Acidic side chains beside exposed hydrophobic ones pose a double problem: a binder must cover the greasy surface without stranding charges away from water. That is the chemistry of this site on a Clostridia protein containing a type IV restriction endonuclease Mrr domain.

Target: MIKAQDDVDILAFDKTGKKVLLCECKFRNKPMPMEEYDDLVMAAEMFKNAEEKYLMFFSKSGFTESVKERAARENAVLLTIEDLY

Starting antibody Fv: VH: QVQLQQSGPRLVRPSQTLSLTCAISGDSITNPNYRWSWIRQSPSRGLEWLGRTGRTSEGTNYYAVSVKSRITVNPDTSRNQFTLQLNSVTPEDTALYYCARIDAGKDSGVPFDYWGQGTLVTVSS VL: QSALTQPASVSGSPGQSITISCTGTSSDPFDGAPVSWYQQHPDKAPKVLLYDDSKRPSGVSSRFSGSKSGNTASLTISGLQAEDQADYHCSSLLTLKTWVFGGGTKLTVL

Backbone model:
């Protein structure tokens, strides 16, 4: 069960360690800005042995337009509170 | 060549705020490949990561749970430096404080690859 | 106590090989997180020796090597020299945005 918090990180590997899922969850009252997207990309770069990196973002208040455009180009998954219902 | 130069007082009284500054030369605090951290060292605790600043005032700062209620780390882009403030200090905060860089670029990824010279801060009456 | 456990001390003679361990004690989700190693001589700042479990930055001797198996990382120093006498620290991610260091290992060269 995920508690209501400002920040939650989720990290999962496949059995080989070659695929990693990184999820950033924000429960803020403003849209997630680009620097927060950048932070997760940078965290993913620390996992050099992973060959495939899958990014997922949840933001209670949604995302800025620049984040939406980048996520579409990079195939990152964006979720808002509406996606949970 | 990147260099990190620390400054700040070496003696702080209990209950006061410890404030330190780390000036960056040879690179920019806004460089998207880097993040900037504070780490301290004491005989009883060894090296202890304290926090990481974002690149700008709009970025998120992250802190160790042990100090999260008392710590603030901020970038100062106009002076190419970043700061540490630790409120309500006690003698247990006596330590050698370091600033350090995290290189998280796509083809590098070397955590704490450059360190400041260290500042011994004593918390005492 | 740190989430990364190192032996408090190790010793060896010049020319020997020694190994320092760094074992995680808490979370399997970070089992694949990269480990880095730092050397620290007295009165000096730490210096990165290894990152990403086994990679050496430019200028670090090939006498320093690293490996990781399961939840334990190892730093091996071959051809031990007097100058290797120092403290050695491991580090890894505690979360995606936060870090932890091991308690440190004092290496004595006898």
């Amino acid at each position: 069960m995920i508690k209501a918090q400002d920040d939650v990180d989720i990290l999962a590997f496949d059995k080989t360690g070659k695929k990693v899922l990184l999820c950033e969850c924000k429960f803020r009252n403003k849209p997630m800005p680009m620097e927060e997207y950048d932070d997760l990309v940078m965290a993913a770069e620390m996992f050099k042995n992973a060959e495939e990196k899958y990014l997922m973002f949840f933001s209670k208040s949604g995302f800025t337009e620049s984040v939406k455009e980048r996520a579409a180009r990079e195939n990152a998954v964006l979720l808002t509170i509406e996606d949970l219902y | 060549q990147v260099q990190l130069q620390q400054s700040g007082p070496r003696l702080v009284r209990p209950s006061q705020t410890l404030s330190l500054t780390c000036a960056i030369s040879g690179d920019s605090i806004t460089n998207p490949n880097y993040r900037w951290s504070w780490i301290r060292q004491s005989p009883s605790r060894g090296l202890e990561w304290l926090g990481r600043t974002g690149r700008t005032s709009e970025g998120t700062n992250y802190y160790a749970v042990s100090v999260k209620s008392r710590i603030t780390v901020n970038p100062d882009t106009s002076r190419n430096q970043f700061t540490l403030q630790l409120n309500s200090v006690t003698p247990e905060d006596t330590a050698l404080y370091y600033c350090a860089r995290i290189d998280a670029g796509k083809d590098s990824g070397v955590p704490f690859d450059y360190w400041g010279q260290g500042t011994l801060v004593t918390v005492s009456s | 106590q740190s989430a990364l456990t190192q032996p408090a001390s190790v010793s060896g003679s010049p020319g020997q090989s020694i190994t320092i361990s760094c074992t995680g004690t808490s979370s399997d989700p970070f089992d694949g997180a990269p480990v880095s190693w730092y050397q620290q001589h007295p009165d000096k700042a730490p210096k990165v020796l290894l990152y990403d479990d086994s990679k050496r930055p430019s200028g670090v001797s090939s006498r320093f090597s690293g490996s990781k198996s399961g939840n334990t990382a190892s730093l091996t120093i071959s051809g031990l020299q007097a100058e290797d006498q120092a403290d050695y620290h491991c580090s890894s991610l505690l979360t995606l945005k936060t870090w932890v260091f091991g308690g440190g290992t004092k290496l004595t060269v006898l």

Every structure and binding effect here is computed, not measured. H: and L: mark the antibody's heavy and light chains, each numbered sequentially; unprefixed residues belong to the target. Each variant is compared with the working design, the best so far.

## Variant 1: Larger side chains

Q: H:Ser108 grazes Lys48, H:Gly109 grazes Met46, and L:Gly32 just reaches Phe13 and Phe47. What do H:p.Ser108Tyr, H:p.Gly109Leu and L:p.Gly32Tyr do together?

A: The variant ranks lower and is dropped. It cannot be placed reliably on the target, and no single substitution can be blamed from this result.

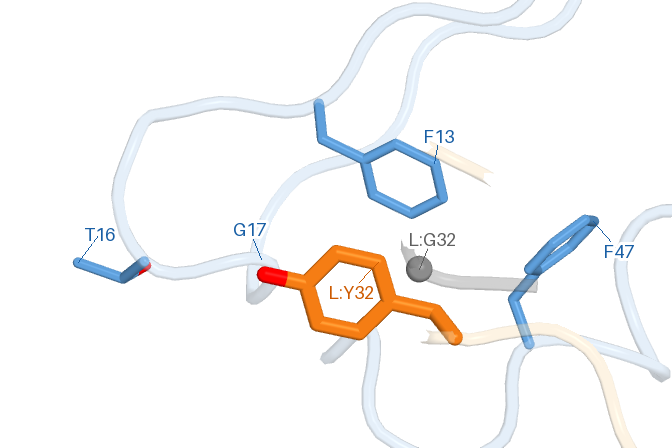
L:p.Gly32Tyr near Phe13, Gly17 and Phe47, with the old side chain gray, the new one orange and target residues blue. Here and below, any dashes link polar atoms that lie close in one sampled model; the text counts only contacts that most of the models share.

## Variant 2: A hydroxyl

Q: H:Tyr34 brushes Met42. Does removing its hydroxyl with H:p.Tyr34Phe matter?

A: The substitution is predicted to be tolerated, ranking about level, and is not kept. Phenylalanine makes no lasting target contact, suggesting a peripheral position.

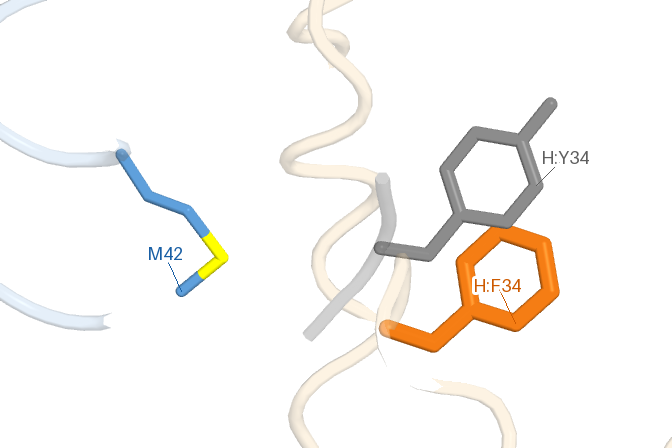
H:p.Tyr34Phe beside Met42.

## Variant 3: CDR-H1 and CDR-L2

Q: H:Asn33 grazes Met42, H:Arg35 rests on Met42 and salt-bridges Asp39, and L:Asp52 lies against Lys48. What follows from H:p.Asn33Ser, H:p.Arg35Pro and L:p.Asp52Leu?

A: The calculation strongly disfavors the set, which is discarded. No dependable complex emerges. Proline cannot preserve the salt bridge and may distort the loop, though the other substitutions could contribute.

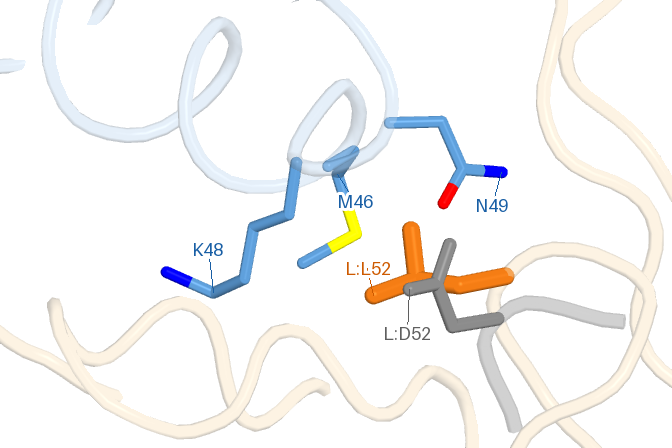
L:p.Asp52Leu with Met46, Lys48 and Asn49.

## Variant 4: Proline in CDR-L2

Q: L:Asp53 only skims Asn49. How does L:p.Asp53Pro fare?

A: The predicted effect is neutral, so the working design stands. Proline has no persistent target contact. Elsewhere, H:Asp107 gains a backbone hydrogen bond to Glu45 but brings two negative charges close, effects that may cancel.

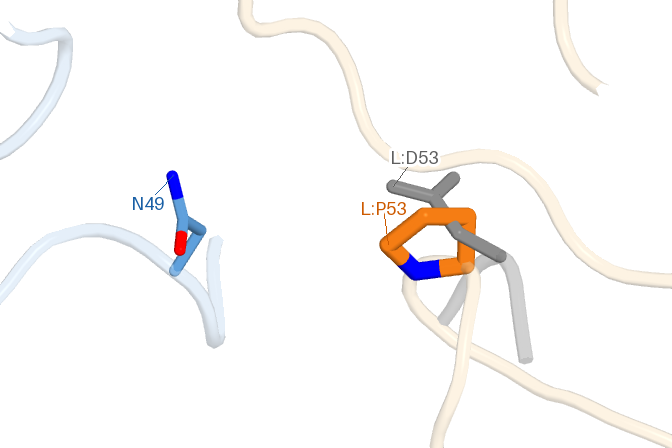
L:p.Asp53Pro beside Asn49.

## Variant 5: Three loops

Q: H:Thr56 hydrogen-bonds to Glu35, H:Lys106 has a backbone hydrogen bond with Lys48, and L:Leu93 sits against Phe47. What about H:p.Thr56Val, H:p.Lys106Arg and L:p.Leu93Ser?

A: This variant is expected to be a much weaker binder and is set aside. Its placement is uncertain. Losing a hydroxyl near Glu35 and hydrophobic bulk near Phe47 are both plausible costs.

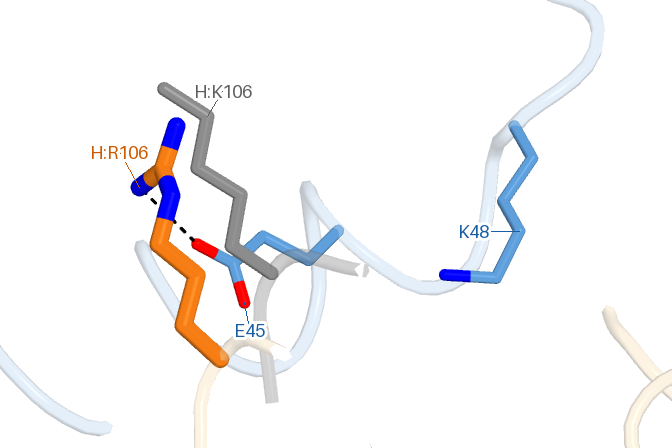
H:p.Lys106Arg with Glu45 and Lys48.

## Variant 6: Leucine in CDR-H3

Q: H:Gly109 lightly touches Met46. What does H:p.Gly109Leu do alone?

A: It is predicted to be severely damaging, and glycine stays. No trustworthy pose results; the loop may need glycine's small size or backbone freedom. This substitution could account for variant 1's decline.

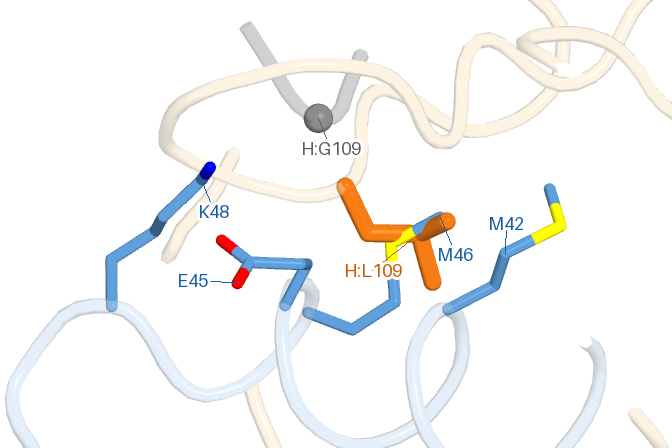
H:p.Gly109Leu laid onto the earlier design's pose, near Met42, Glu45, Met46 and Lys48.

## Variant 7: Aspartate in CDR-H3

Q: H:Gly105 grazes Lys48. How does a negative charge, H:p.Gly105Asp, suit it?

A: The variant ranks lower and is not retained. With no reliable structure the cause is unclear, but a changed loop shape might outweigh any attraction to the lysine.

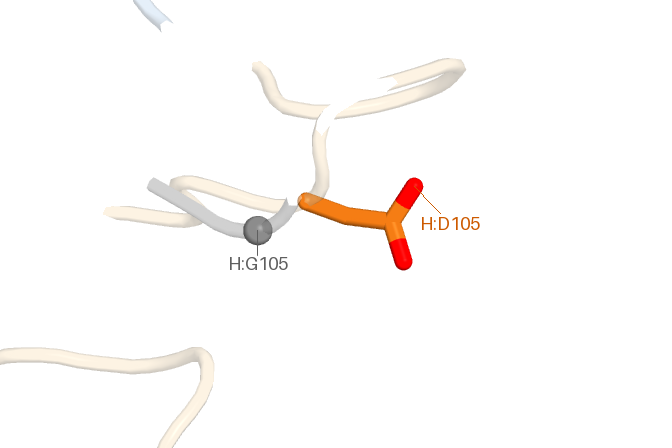
H:p.Gly105Asp, with no target residue close enough to draw.

## Variant 8: Tyrosine in CDR-L1

Q: L:Gly32 scarcely reaches Phe13 and Phe47. What does L:p.Gly32Tyr do by itself?

A: The predicted effect is large and positive, making this the working design. Tyrosine settles against Phe13 and Gly17, probably covering surface that glycine leaves open. That apparently outweighs losing H:Tyr62's hydrogen bond to Glu36 and L:Phe30's contact with Leu11. In variant 1, its companions mask the benefit.

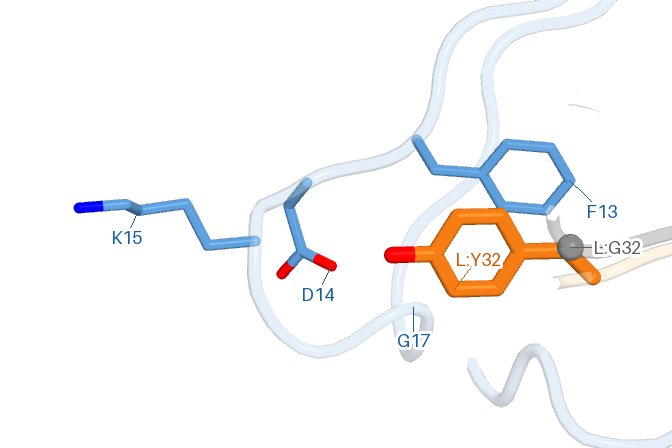
L:p.Gly32Tyr with Phe13, Asp14, Lys15 and Gly17.

## Variant 9: Arginine near Asp9

Q: L:Thr95 brushes Asp9. What comes of offering an opposite charge with L:p.Thr95Arg?

A: The calculation disfavors it, so threonine remains. Arginine also just brushes Asp9, forming no salt bridge, and L:Leu96 loses contact with Phe47. The added charge seems to find no partner.

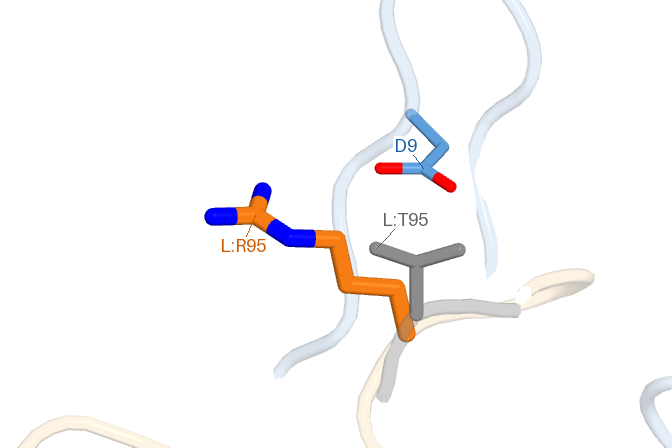
L:p.Thr95Arg beside Asp9.

## Variant 10: Histidine in CDR-L3

Q: L:Lys97 salt-bridges Glu24 and leans on Asp39. How does L:p.Lys97His compare?

A: It is predicted to be advantageous and joins the working design. Histidine hydrogen-bonds to Glu24 and still meets Asp39, while L:Leu93 gains contact with Met46 and L:Leu96 loses Phe47. The compact ring may fit between these acids better than a flexible lysine. Losing Phe47 alone therefore seems not to explain variant 9.

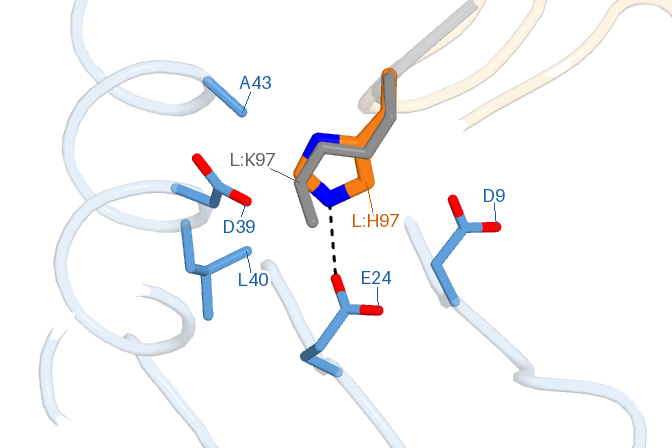
L:p.Lys97His among Asp9, Glu24 and Asp39.

## Variant 11: Charge against the strands

Q: L:Leu96 nestles against Asp9, Leu11 and Leu22. What happens with L:p.Leu96Arg?

A: The variant ranks far lower, and leucine stays. Arginine salt-bridges Asp9 and Glu24, hydrogen-bonds to the Cys23 backbone and touches Leu22, Leu40 and Ala43, but leaves Leu11. Burying its charge probably costs more than the new bonds repay.

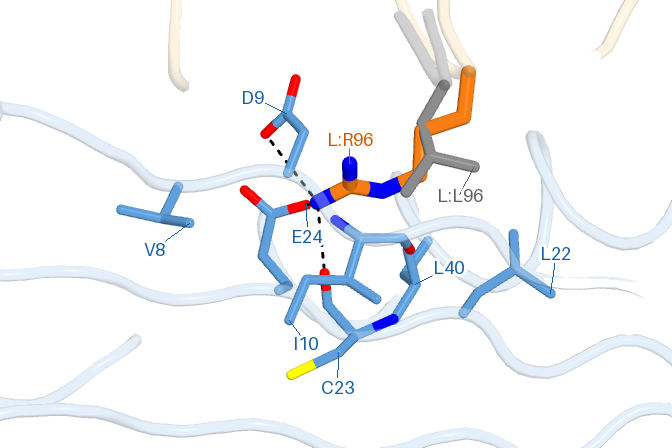
L:p.Leu96Arg with Asp9, Leu22, Cys23 and Glu24.

## Variant 12: Polar exchanges

Q: H:Thr56 hydrogen-bonds to Glu35, H:Asp103 skims Met46, and L:His97 engages Glu24 and Asp39. How do H:p.Thr56Tyr, H:p.Asp103Asn and L:p.His97Lys fare?

A: The predicted effect is strongly negative; none is kept. Tyrosine loses the Glu35 bonds, asparagine has no stable contact, and lysine regains its salt bridge. L:Leu96 recovers Phe47, while L:Tyr32 loses a hydrogen bond to the Lys15 backbone. The missing Glu35 bonds plausibly add to the cost of undoing variant 10.

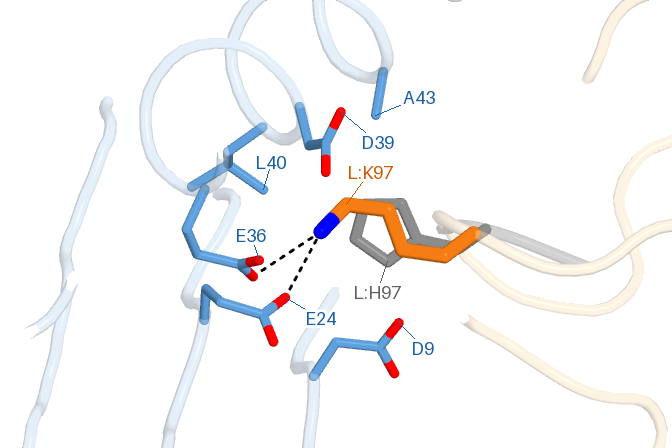
L:p.His97Lys with Glu24, Glu36 and Asp39.

## Variant 13: Leucine and two histidines

Q: H:Thr60 hydrogen-bonds to Glu36, while H:Ser108 grazes Lys48 and L:Asp53 grazes Asn49. What do H:p.Thr60Leu, H:p.Ser108His and L:p.Asp53His bring?

A: A much weaker binder is expected, so the working design holds. Leucine lies against Lys26, Arg28 and Glu36 without hydrogen bonds, and both histidines remain marginal. H:Lys106 loses its Lys48 bond, although CDR-L3 gains packing with Phe47 and Glu24. A greasy side chain among charges is a likely, but not isolated, cause.

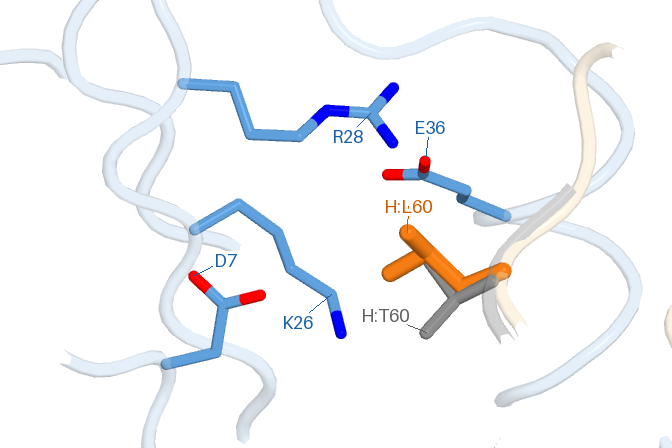
H:p.Thr60Leu among Lys26, Arg28 and Glu36.

## Variant 14: Bulk and charge

Q: H:Gly109 skims Met46 and Lys48, L:Pro29 skims Leu11 and Phe13, and L:His97 meets Glu24 and Asp39. What results from H:p.Gly109Leu, L:p.Pro29Phe and L:p.His97Lys?

A: The combination is heavily disfavored by the calculation and dropped. It yields no convincing pose. Two of its substitutions already look unfavorable from variants 6 and 10, so the phenylalanine cannot be judged.

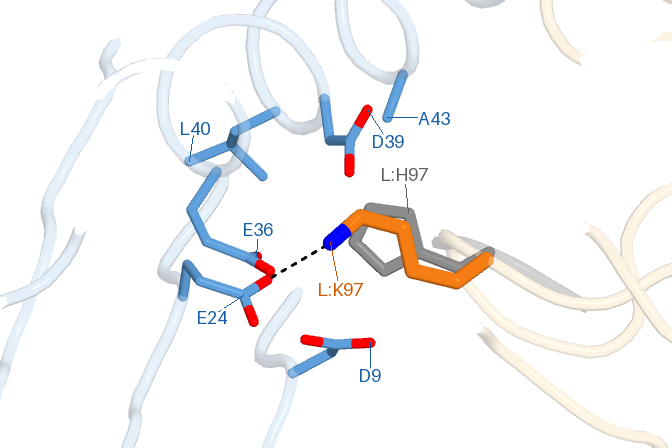
L:p.His97Lys near Asp9, Glu24 and Asp39.

## Variant 15: Nonpolar substitutions

Q: H:Gly54 grazes Glu35, H:Ala104 rests on Met42, and L:Pro29 brushes Leu11 and Phe13. Where do H:p.Gly54Ala, H:p.Ala104Met and L:p.Pro29Ile lead?

A: The variant ranks higher, and all three are carried forward. Alanine still grazes Glu35, methionine stays against Met42, and isoleucine presses on Leu11 and Phe47. H:Glu58 now meets Pro33, H:Thr60 hydrogen-bonds to Arg28, and L:Leu96 regains Phe47. Meanwhile H:Arg35 loses Met42, L:Pro34 loses Phe47, and L:Tyr32 loses its Lys15 bond. Better hydrophobic coverage may explain the gain, but no substitution can take individual credit.

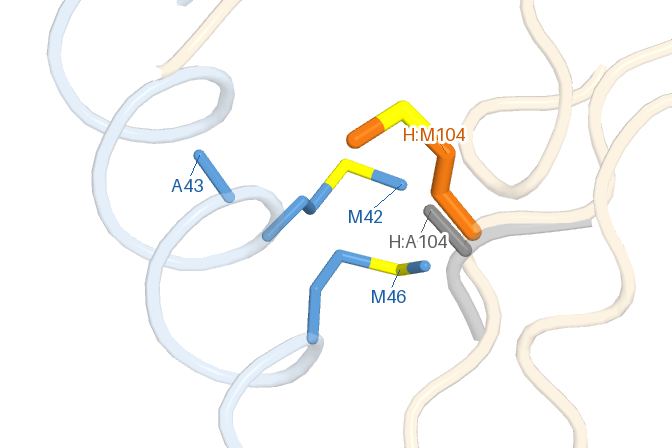
H:p.Ala104Met with Met42, Ala43 and Met46.

## What this target wants

Variant 15 is the best overall, ranking far above the start with a confidently predicted interface: VH: QVQLQQSGPRLVRPSQTLSLTCAISGDSITNPNYRWSWIRQSPSRGLEWLGRTARTSEGTNYYAVSVKSRITVNPDTSRNQFTLQLNSVTPEDTALYYCARIDMGKDSGVPFDYWGQGTLVTVSS VL: QSALTQPASVSGSPGQSITISCTGTSSDIFDYAPVSWYQQHPDKAPKVLLYDDSKRPSGVSSRFSGSKSGNTASLTISGLQAEDQADYHCSSLLTLHTWVFGGGTKLTVL

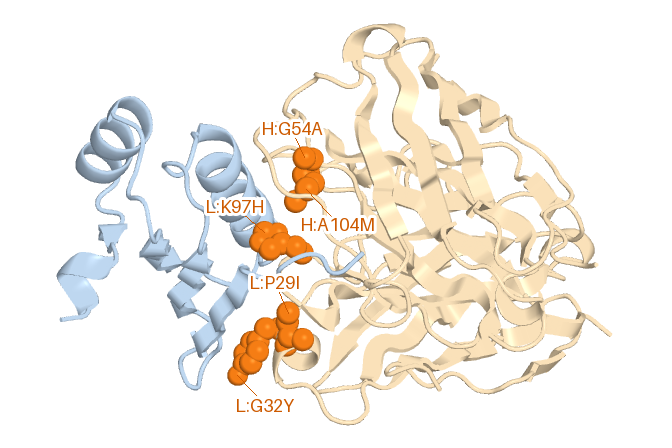
The final complex, with the target pale blue, the binder pale orange and side chains that differ from the start as orange spheres.

On the hydrophobic surface, the predictions favor aromatic and nonpolar cover. The clearest case is L:Tyr32 against Phe13 and Gly17. L:Ile29, L:Leu93 and L:Leu96 share the Leu11, Leu22 and Phe47 patch, while L:Pro34 and L:Trp99 cover Met46 and H:Met104 meets Met42.

At the acids, the favored design pairs H:Arg35 and H:Arg52 with Asp39, and places small hydrogen-bonding side chains, H:Thr56 and H:Thr60, at Glu35 and Glu36. These assignments rest on modelled contacts and combined substitutions, whereas the preference for L:His97 over lysine at Glu24 is isolated.

The predictions argue against leucine at H:Gly109, aspartate at H:Gly105, and arginine at L:Thr95 or L:Leu96. A nearby opposite charge is not reason enough to add one: on this site, the calculation appears to favor fit over extra salt bridges.